The binder covers a surface of the glutaredoxin domain of rice monothiol glutaredoxin-S11 where helices, loops and a strand meet. Aromatic and aliphatic side chains lie here among acidic residues and exposed backbone groups.

Target sequence: NKRLEQLVNSHPVFLFMKGTPEQPRCGFSRKVVDVLKQEGVEFGSFDILTDNDVREGMKKFSNWPTFPQLYCKGELLGGCDIVIAMHESGELKDVFKEHNIPL

Starting binder, an 83-residue minibinder: PSLREELARAAKEILEKMKRVVRREGGPESLMRDVESLERSLKNPRNLLQVARQIRYLYNAYFEKYKELAEVYRRVMRLRRRS

Folding the sequences together gives this model.
Amino acid sequence: NKRLEQLVNSHPVFLFMKGTPEQPRCGFSRKVVDVLKQEGVEFGSFDILTDNDVREGMKKFSNWPTFPQLYCKGELLGGCDIVIAMHESGELKDVFKEHNIPL
Amino acid sequence: PSLREELARAAKEILEKMKRVVRREGGPESLMRDVESLERSLKNPRNLLQVARQIRYLYNAYFEKYKELAEVYRRVMRLRRRS
Repeated sequence: NKRLEQLVNSHPVFLFMKGTPEQPRCGFSRKVVDVLKQEGVEFGSFDILTDNDVREGMKKFSNWPTFPQLYCKGELLGGCDIVIAMHESGELKDVFKEHNIPL
Repeated sequence: PSLREELARAAKEILEKMKRVVRREGGPESLMRDVESLERSLKNPRNLLQVARQIRYLYNAYFEKYKELAEVYRRVMRLRRRS
């Protein structure tokens, strides 16, 4: 899907979430936002509550049925607990460095 | 069976065991959701190596202490390296 590919690639680090980084609407989404802020990475985001076509389309695009979904350079890293696990182990920072993401 | 088919079977097995552990031991709702999401991702063969990486992240963070997972986990990681 052309629109979904454009969204995913609109920023090197991109988060599909419920709500916005300023007002997350789900505890899982808030946790991922907090991780990204702690990592010091800039990221784009999309509030899937505002557009059901994007919400349902991203489930098919990624084969991942839940939100949040965090992408780096177009590749799905995972949902909430996977992102937290990567953060706590230091692997999230390693992935960002491997993709030359400014921190 | 091919190396990728063996990896897919091993990944299915450890995800099933992870779900049993979460049901038995409890845990945050998000952990079960992520394990179930990995199962759904695995249905598309193009995601196999991605799923295997994500299994490693979850295992190391949440499941390493449960010895019943150790053999299957080692098999997944061995097959991933060979794939």

The binder's second helix runs past target F28, the loop from N63 to F67, and D81 and I82 near the start of a helix. Its third helix faces the target strand around L77 and reaches target A85, M86 and E91. All structures and binding outcomes here are computed predictions, not measurements.

## Positions 33 and 50

What does R33Q/Q50R do to the starting binder? The modelled interface improves greatly, and this becomes the working design. In helix 2, Q33 still rests against target F28 and T66 but loses arginine's hydrogen bond to the F67 backbone. In helix 3, Q50 only grazes target L76, whereas R50 packs against it and hydrogen-bonds to the target S62 backbone. Binder R46 also gains a bond to the target F61 backbone. Arginine's reach at 50 may help, though neither change is tested alone.

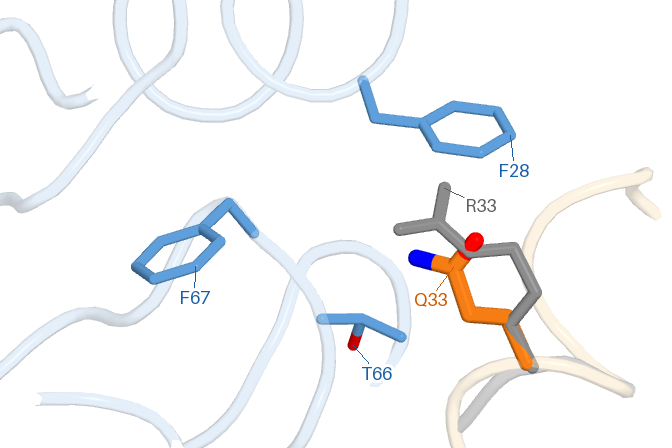
R33Q beside target F28, T66 and F67, with the old side chain gray, the new one orange and target residues blue. Only one of the repeated predictions is pictured each time, with dashes for its possible hydrogen bonds; a bond that most other predictions lack is treated as absent in the text.

## Positions 28 and 58

How does P28H/L58W fare? The modelled interface deteriorates, so neither change is kept. Binder loop position 28 hardly meets target D81 either way. In helix 3, W58 keeps leucine's contact with target I82 but trades D81 for a hydrogen bond to the L77 backbone. The binder shifts, perhaps to fit the larger ring, and its E29 and S30 lose their packing against target F28.

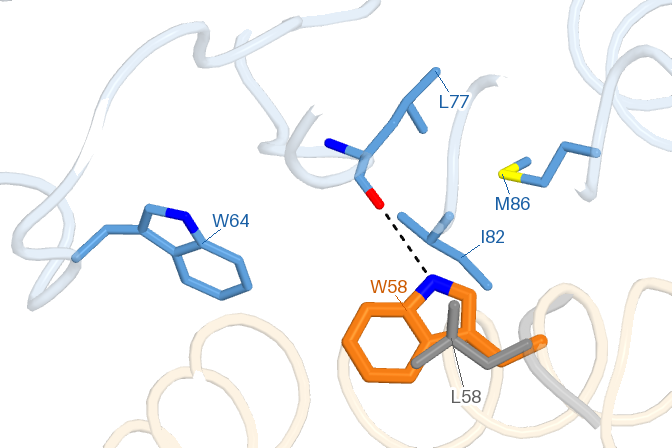
L58W with target W64, L77, I82 and M86, the old binder overlaid on the new pose.

## Positions 34 and 56

Is D34E/R56K, which preserves both charges, tolerated? No, the modelled interface deteriorates sharply. Binder D34 hydrogen-bonds to the backbone of target D81 and I82, where a helix start suits a short carboxylate. The longer E34 bonds to target C80 and I82 instead, leaves W64, and sits near the negative charge of D81. Binder K56 retains the salt bridge to target E91, making position 34 the likelier cause.

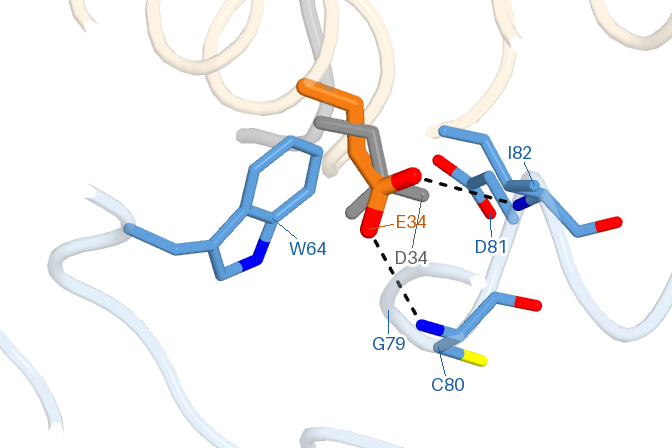
D34E among target W64, G79, C80, D81 and I82.

## Positions 38 and 57

What follows from L38F/Y57K? The modelled interface deteriorates severely, and the binder can no longer be placed reliably. In the working design, L38 touches target W64 and I82, while Y57 lies against target I82, M86 and E91. Either change could disturb this packing, but there are no trustworthy new contacts to say which.

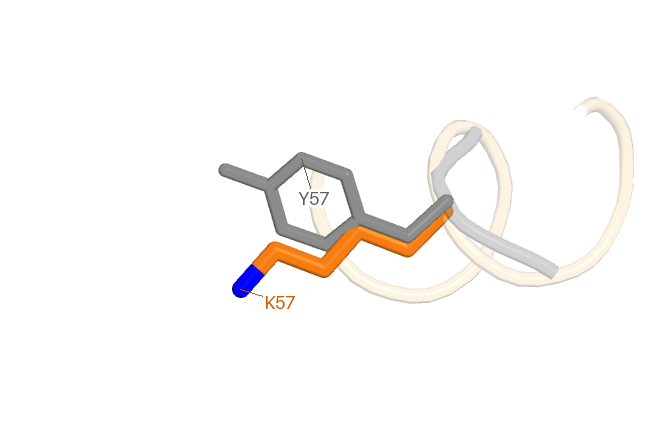
Y57K, with the old binder overlaid on the new pose.

## Tryptophan at 54

What happens with Q54W alone? The modelled interface deteriorates greatly, leaving the pose uncertain. Binder Q54, in helix 3, hydrogen-bonds to the target L77 backbone while resting against I82. A bulky indole probably cannot reproduce the fit of that slender amide.

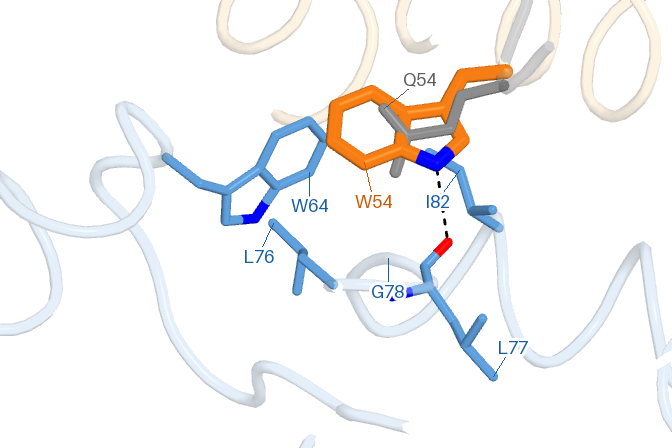
Q54W near target W64, L76, L77, G78 and I82.

## Positions 30 and 56

Does S30M/R56K help? It does not: the modelled interface deteriorates. In helix 2, S30 touches target F28 and C80 and hydrogen-bonds to D81. M30 lies against target F28 and T66 but has no hydroxyl for that bond, and binder D34 also loses its bond to the D81 backbone. Since binder K56 still pairs with target E91, these losses are the more plausible explanation.

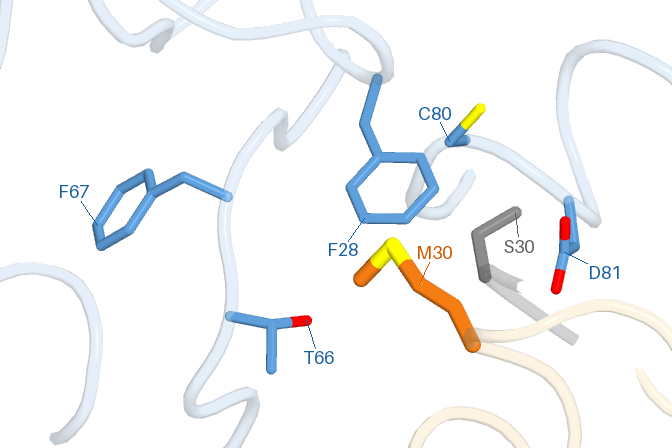
S30M with target F28, T66, F67, C80 and D81.

## Tryptophan at 47

Where does N47W lead? The modelled interface stays about the same, and the working design keeps N47. This helix 3 position swaps a hydrogen bond to target N63 for packing against S62. Binder S41 and N44 also lose their bonds to N63, while the binder's R40 backbone gains one. The gains and losses appear to balance.

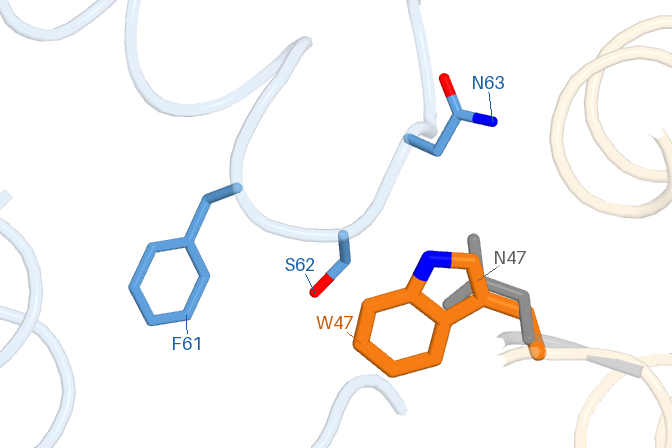
N47W beside target F61, S62 and N63.

## Leucine at 54

How does Q54L compare with the working design? The modelled interface deteriorates steeply, with no dependable placement of the binder. Leucine is close to glutamine in size, but its side chain cannot hydrogen-bond to the target L77 backbone. This suggests that the position needs polarity as well as fit.

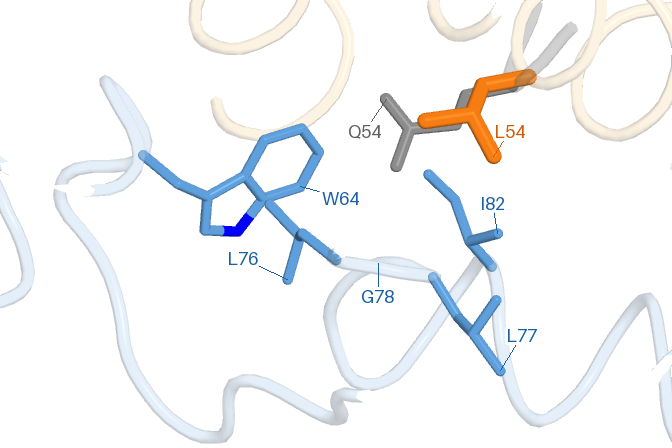
Q54L near target W64, L76, L77, G78 and I82.

## Positions 34 and 47

What comes of D34L/N47L? The modelled interface deteriorates greatly, and the pose is unresolved. Leucine can supply neither binder D34's bonds to the target D81 and I82 backbone nor binder N47's bond to target N63. Because position 47 tolerates tryptophan, losing the aspartate probably matters more.

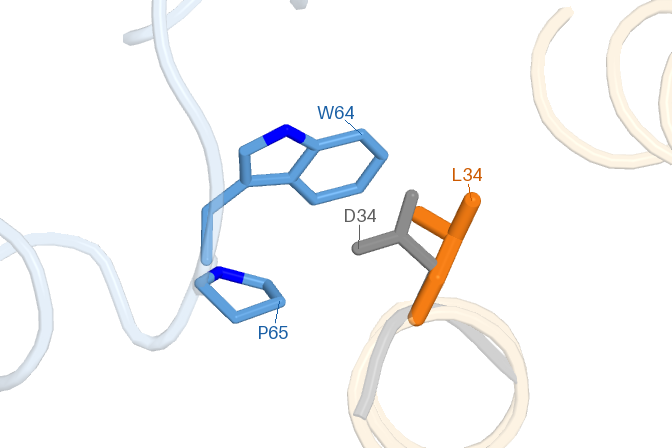
D34L with target W64 and P65, the old binder overlaid on the new pose.

## Isoleucine at 54

What is the effect of Q54I? Again the modelled interface deteriorates severely, and no reliable pose emerges. Isoleucine branches close to the backbone and lacks the amide that reaches target L77. Being hydrophobic beside target I82 seems insufficient.

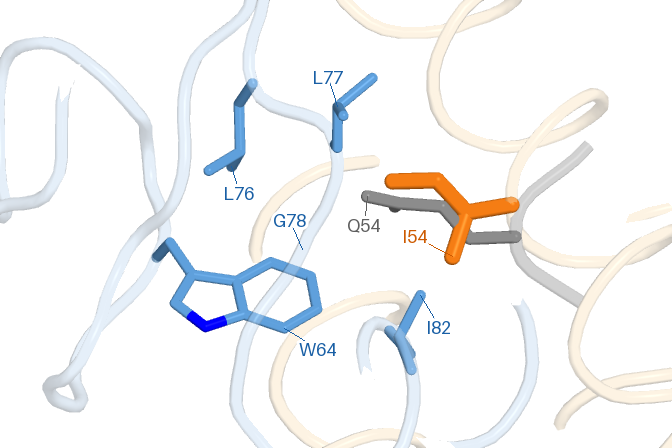
Q54I near target W64, L76, L77, G78 and I82.

## Positions 40 and 57

How does the working design respond to R40V/Y57R? The modelled interface improves greatly, and both changes are carried forward. In helix 2, V40 touches target P65 as arginine does. Binder R57 preserves tyrosine's packing against target I82, M86 and E91, adding a salt bridge to E91 and a hydrogen bond to the L77 backbone. Binder Q54 and Y62 gain bonds to the backbone of target L76 and D81, respectively. Arginine's long stem and charged tip plausibly suit this acid-edged hydrophobic patch, although V40 may contribute too.

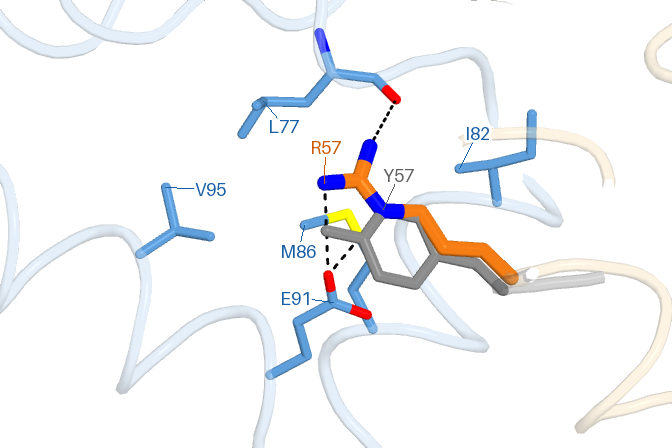
Y57R with target L77, I82, M86, E91 and V95.

## Positions 54 and 57

What if Q54I/R57Y pairs isoleucine with the original tyrosine? The modelled interface deteriorates sharply, so Q54 and R57 stay. Binder I54 still touches target I82, and Y57 meets target M86 and E91. However, both positions lose their hydrogen bonds to the target strand, and position 57 loses its salt bridge. The remaining packing apparently cannot compensate.

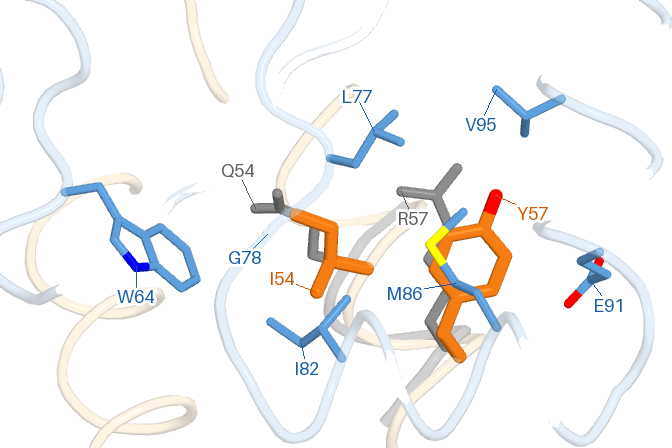
R57Y and Q54I among target W64, L77, G78, I82, M86, E91 and V95.

## Lysine at 47

Does N47K make a difference? Yes, the modelled interface improves, and K47 joins the working design. Lysine gives up asparagine's hydrogen bond to target N63 and lies along both S62 and N63. Binder N44 gains packing against N63, while Q54 loses its bond to target L76. A flexible chain may follow this surface better than a short amide or rigid tryptophan.

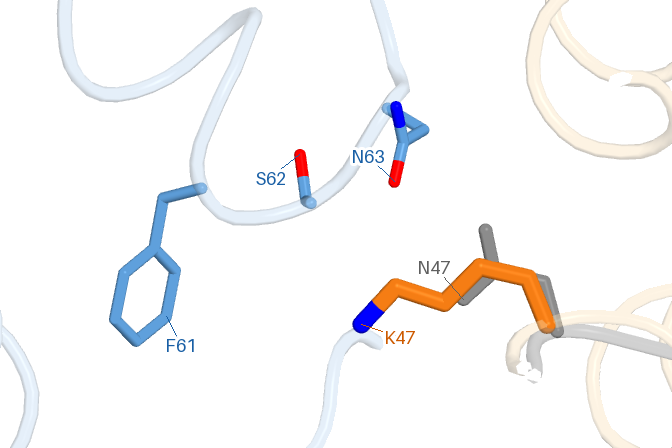
N47K beside target F61, S62 and N63.

## Positions 38 and 61

How does L38I/A61R turn out? The modelled interface deteriorates greatly, and the binder's position becomes uncertain. In the working design, L38 touches target W64, and the small A61 in helix 3 sits against target A85. Arginine may be too large for that close approach, but this pair alone cannot show it.

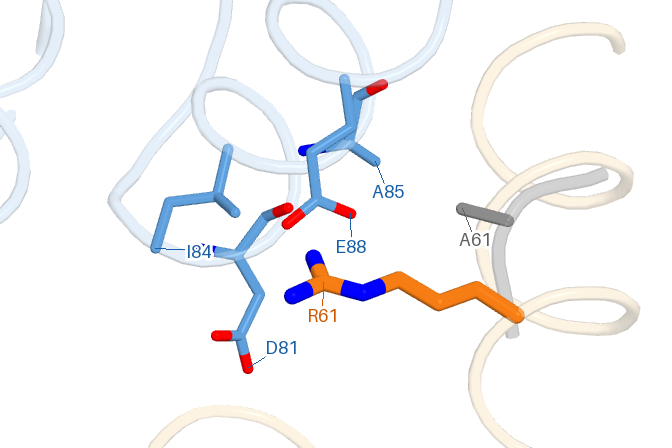
A61R with target D81, I84, A85 and E88.

## Isoleucine at 38

And L38I by itself? The modelled interface is essentially unchanged, and L38 stays. Binder I38 touches target I82 as well as W64, while binder D34 loses contact with W64 and K47 with target S62. This neutral result points to A61R as the main problem in the previous design.

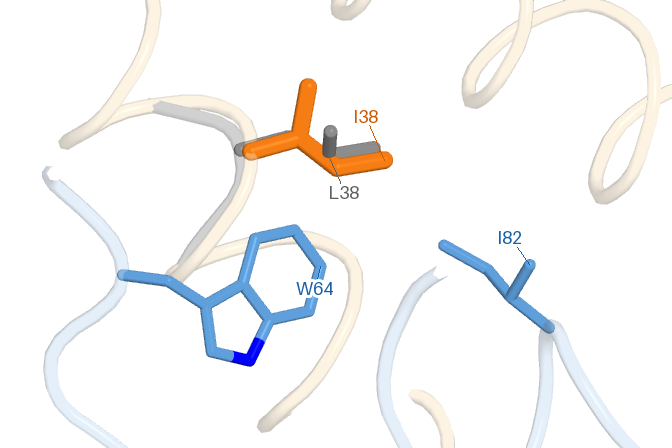
L38I beside target W64 and I82.

## What this target wants

The best design overall carries R33Q/R40V/N47K/Q50R/Y57R. Its modelled interface improves greatly over the start and is predicted with confidence.

Final sequence: PSLREELARAAKEILEKMKRVVRREGGPESLMQDVESLEVSLKNPRKLLRVARQIRRLYNAYFEKYKELAEVYRRVMRLRRRS

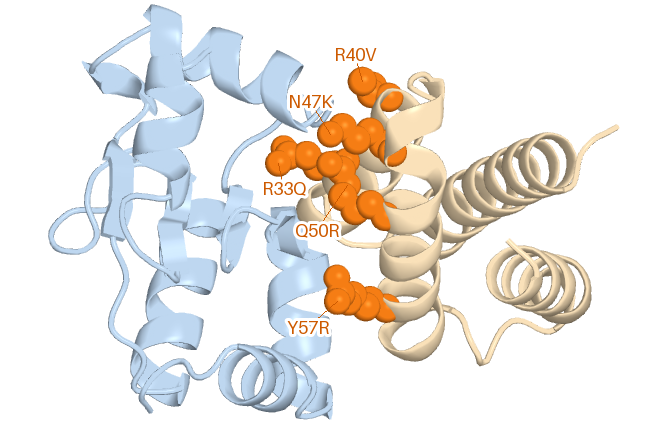
The final complex, with the target pale blue, the binder pale orange and side chains that differ from the start as orange spheres.

The predictions favor polar side chains that reach the target's backbone while lying against its hydrophobic residues. On the binder, these are aspartate at 34 for target D81 and I82, glutamine at 54 for target L77, and arginines at 50 and 57 for target S62 and L77. Those arginines arrive with Q33 and V40, respectively, so the credit is shared. Binder R56 and R57 complement target E91, serine at 30 bonds to target D81, and lysine at 47 suits target S62 and N63. Binder position 38 accepts leucine or isoleucine against target W64.

The predictions argue most clearly against hydrophobic replacements for binder Q54. On the evidence of paired changes, they also favor leaving D34's length and charge intact and avoiding extra bulk at binder positions 30, 58 and especially 61.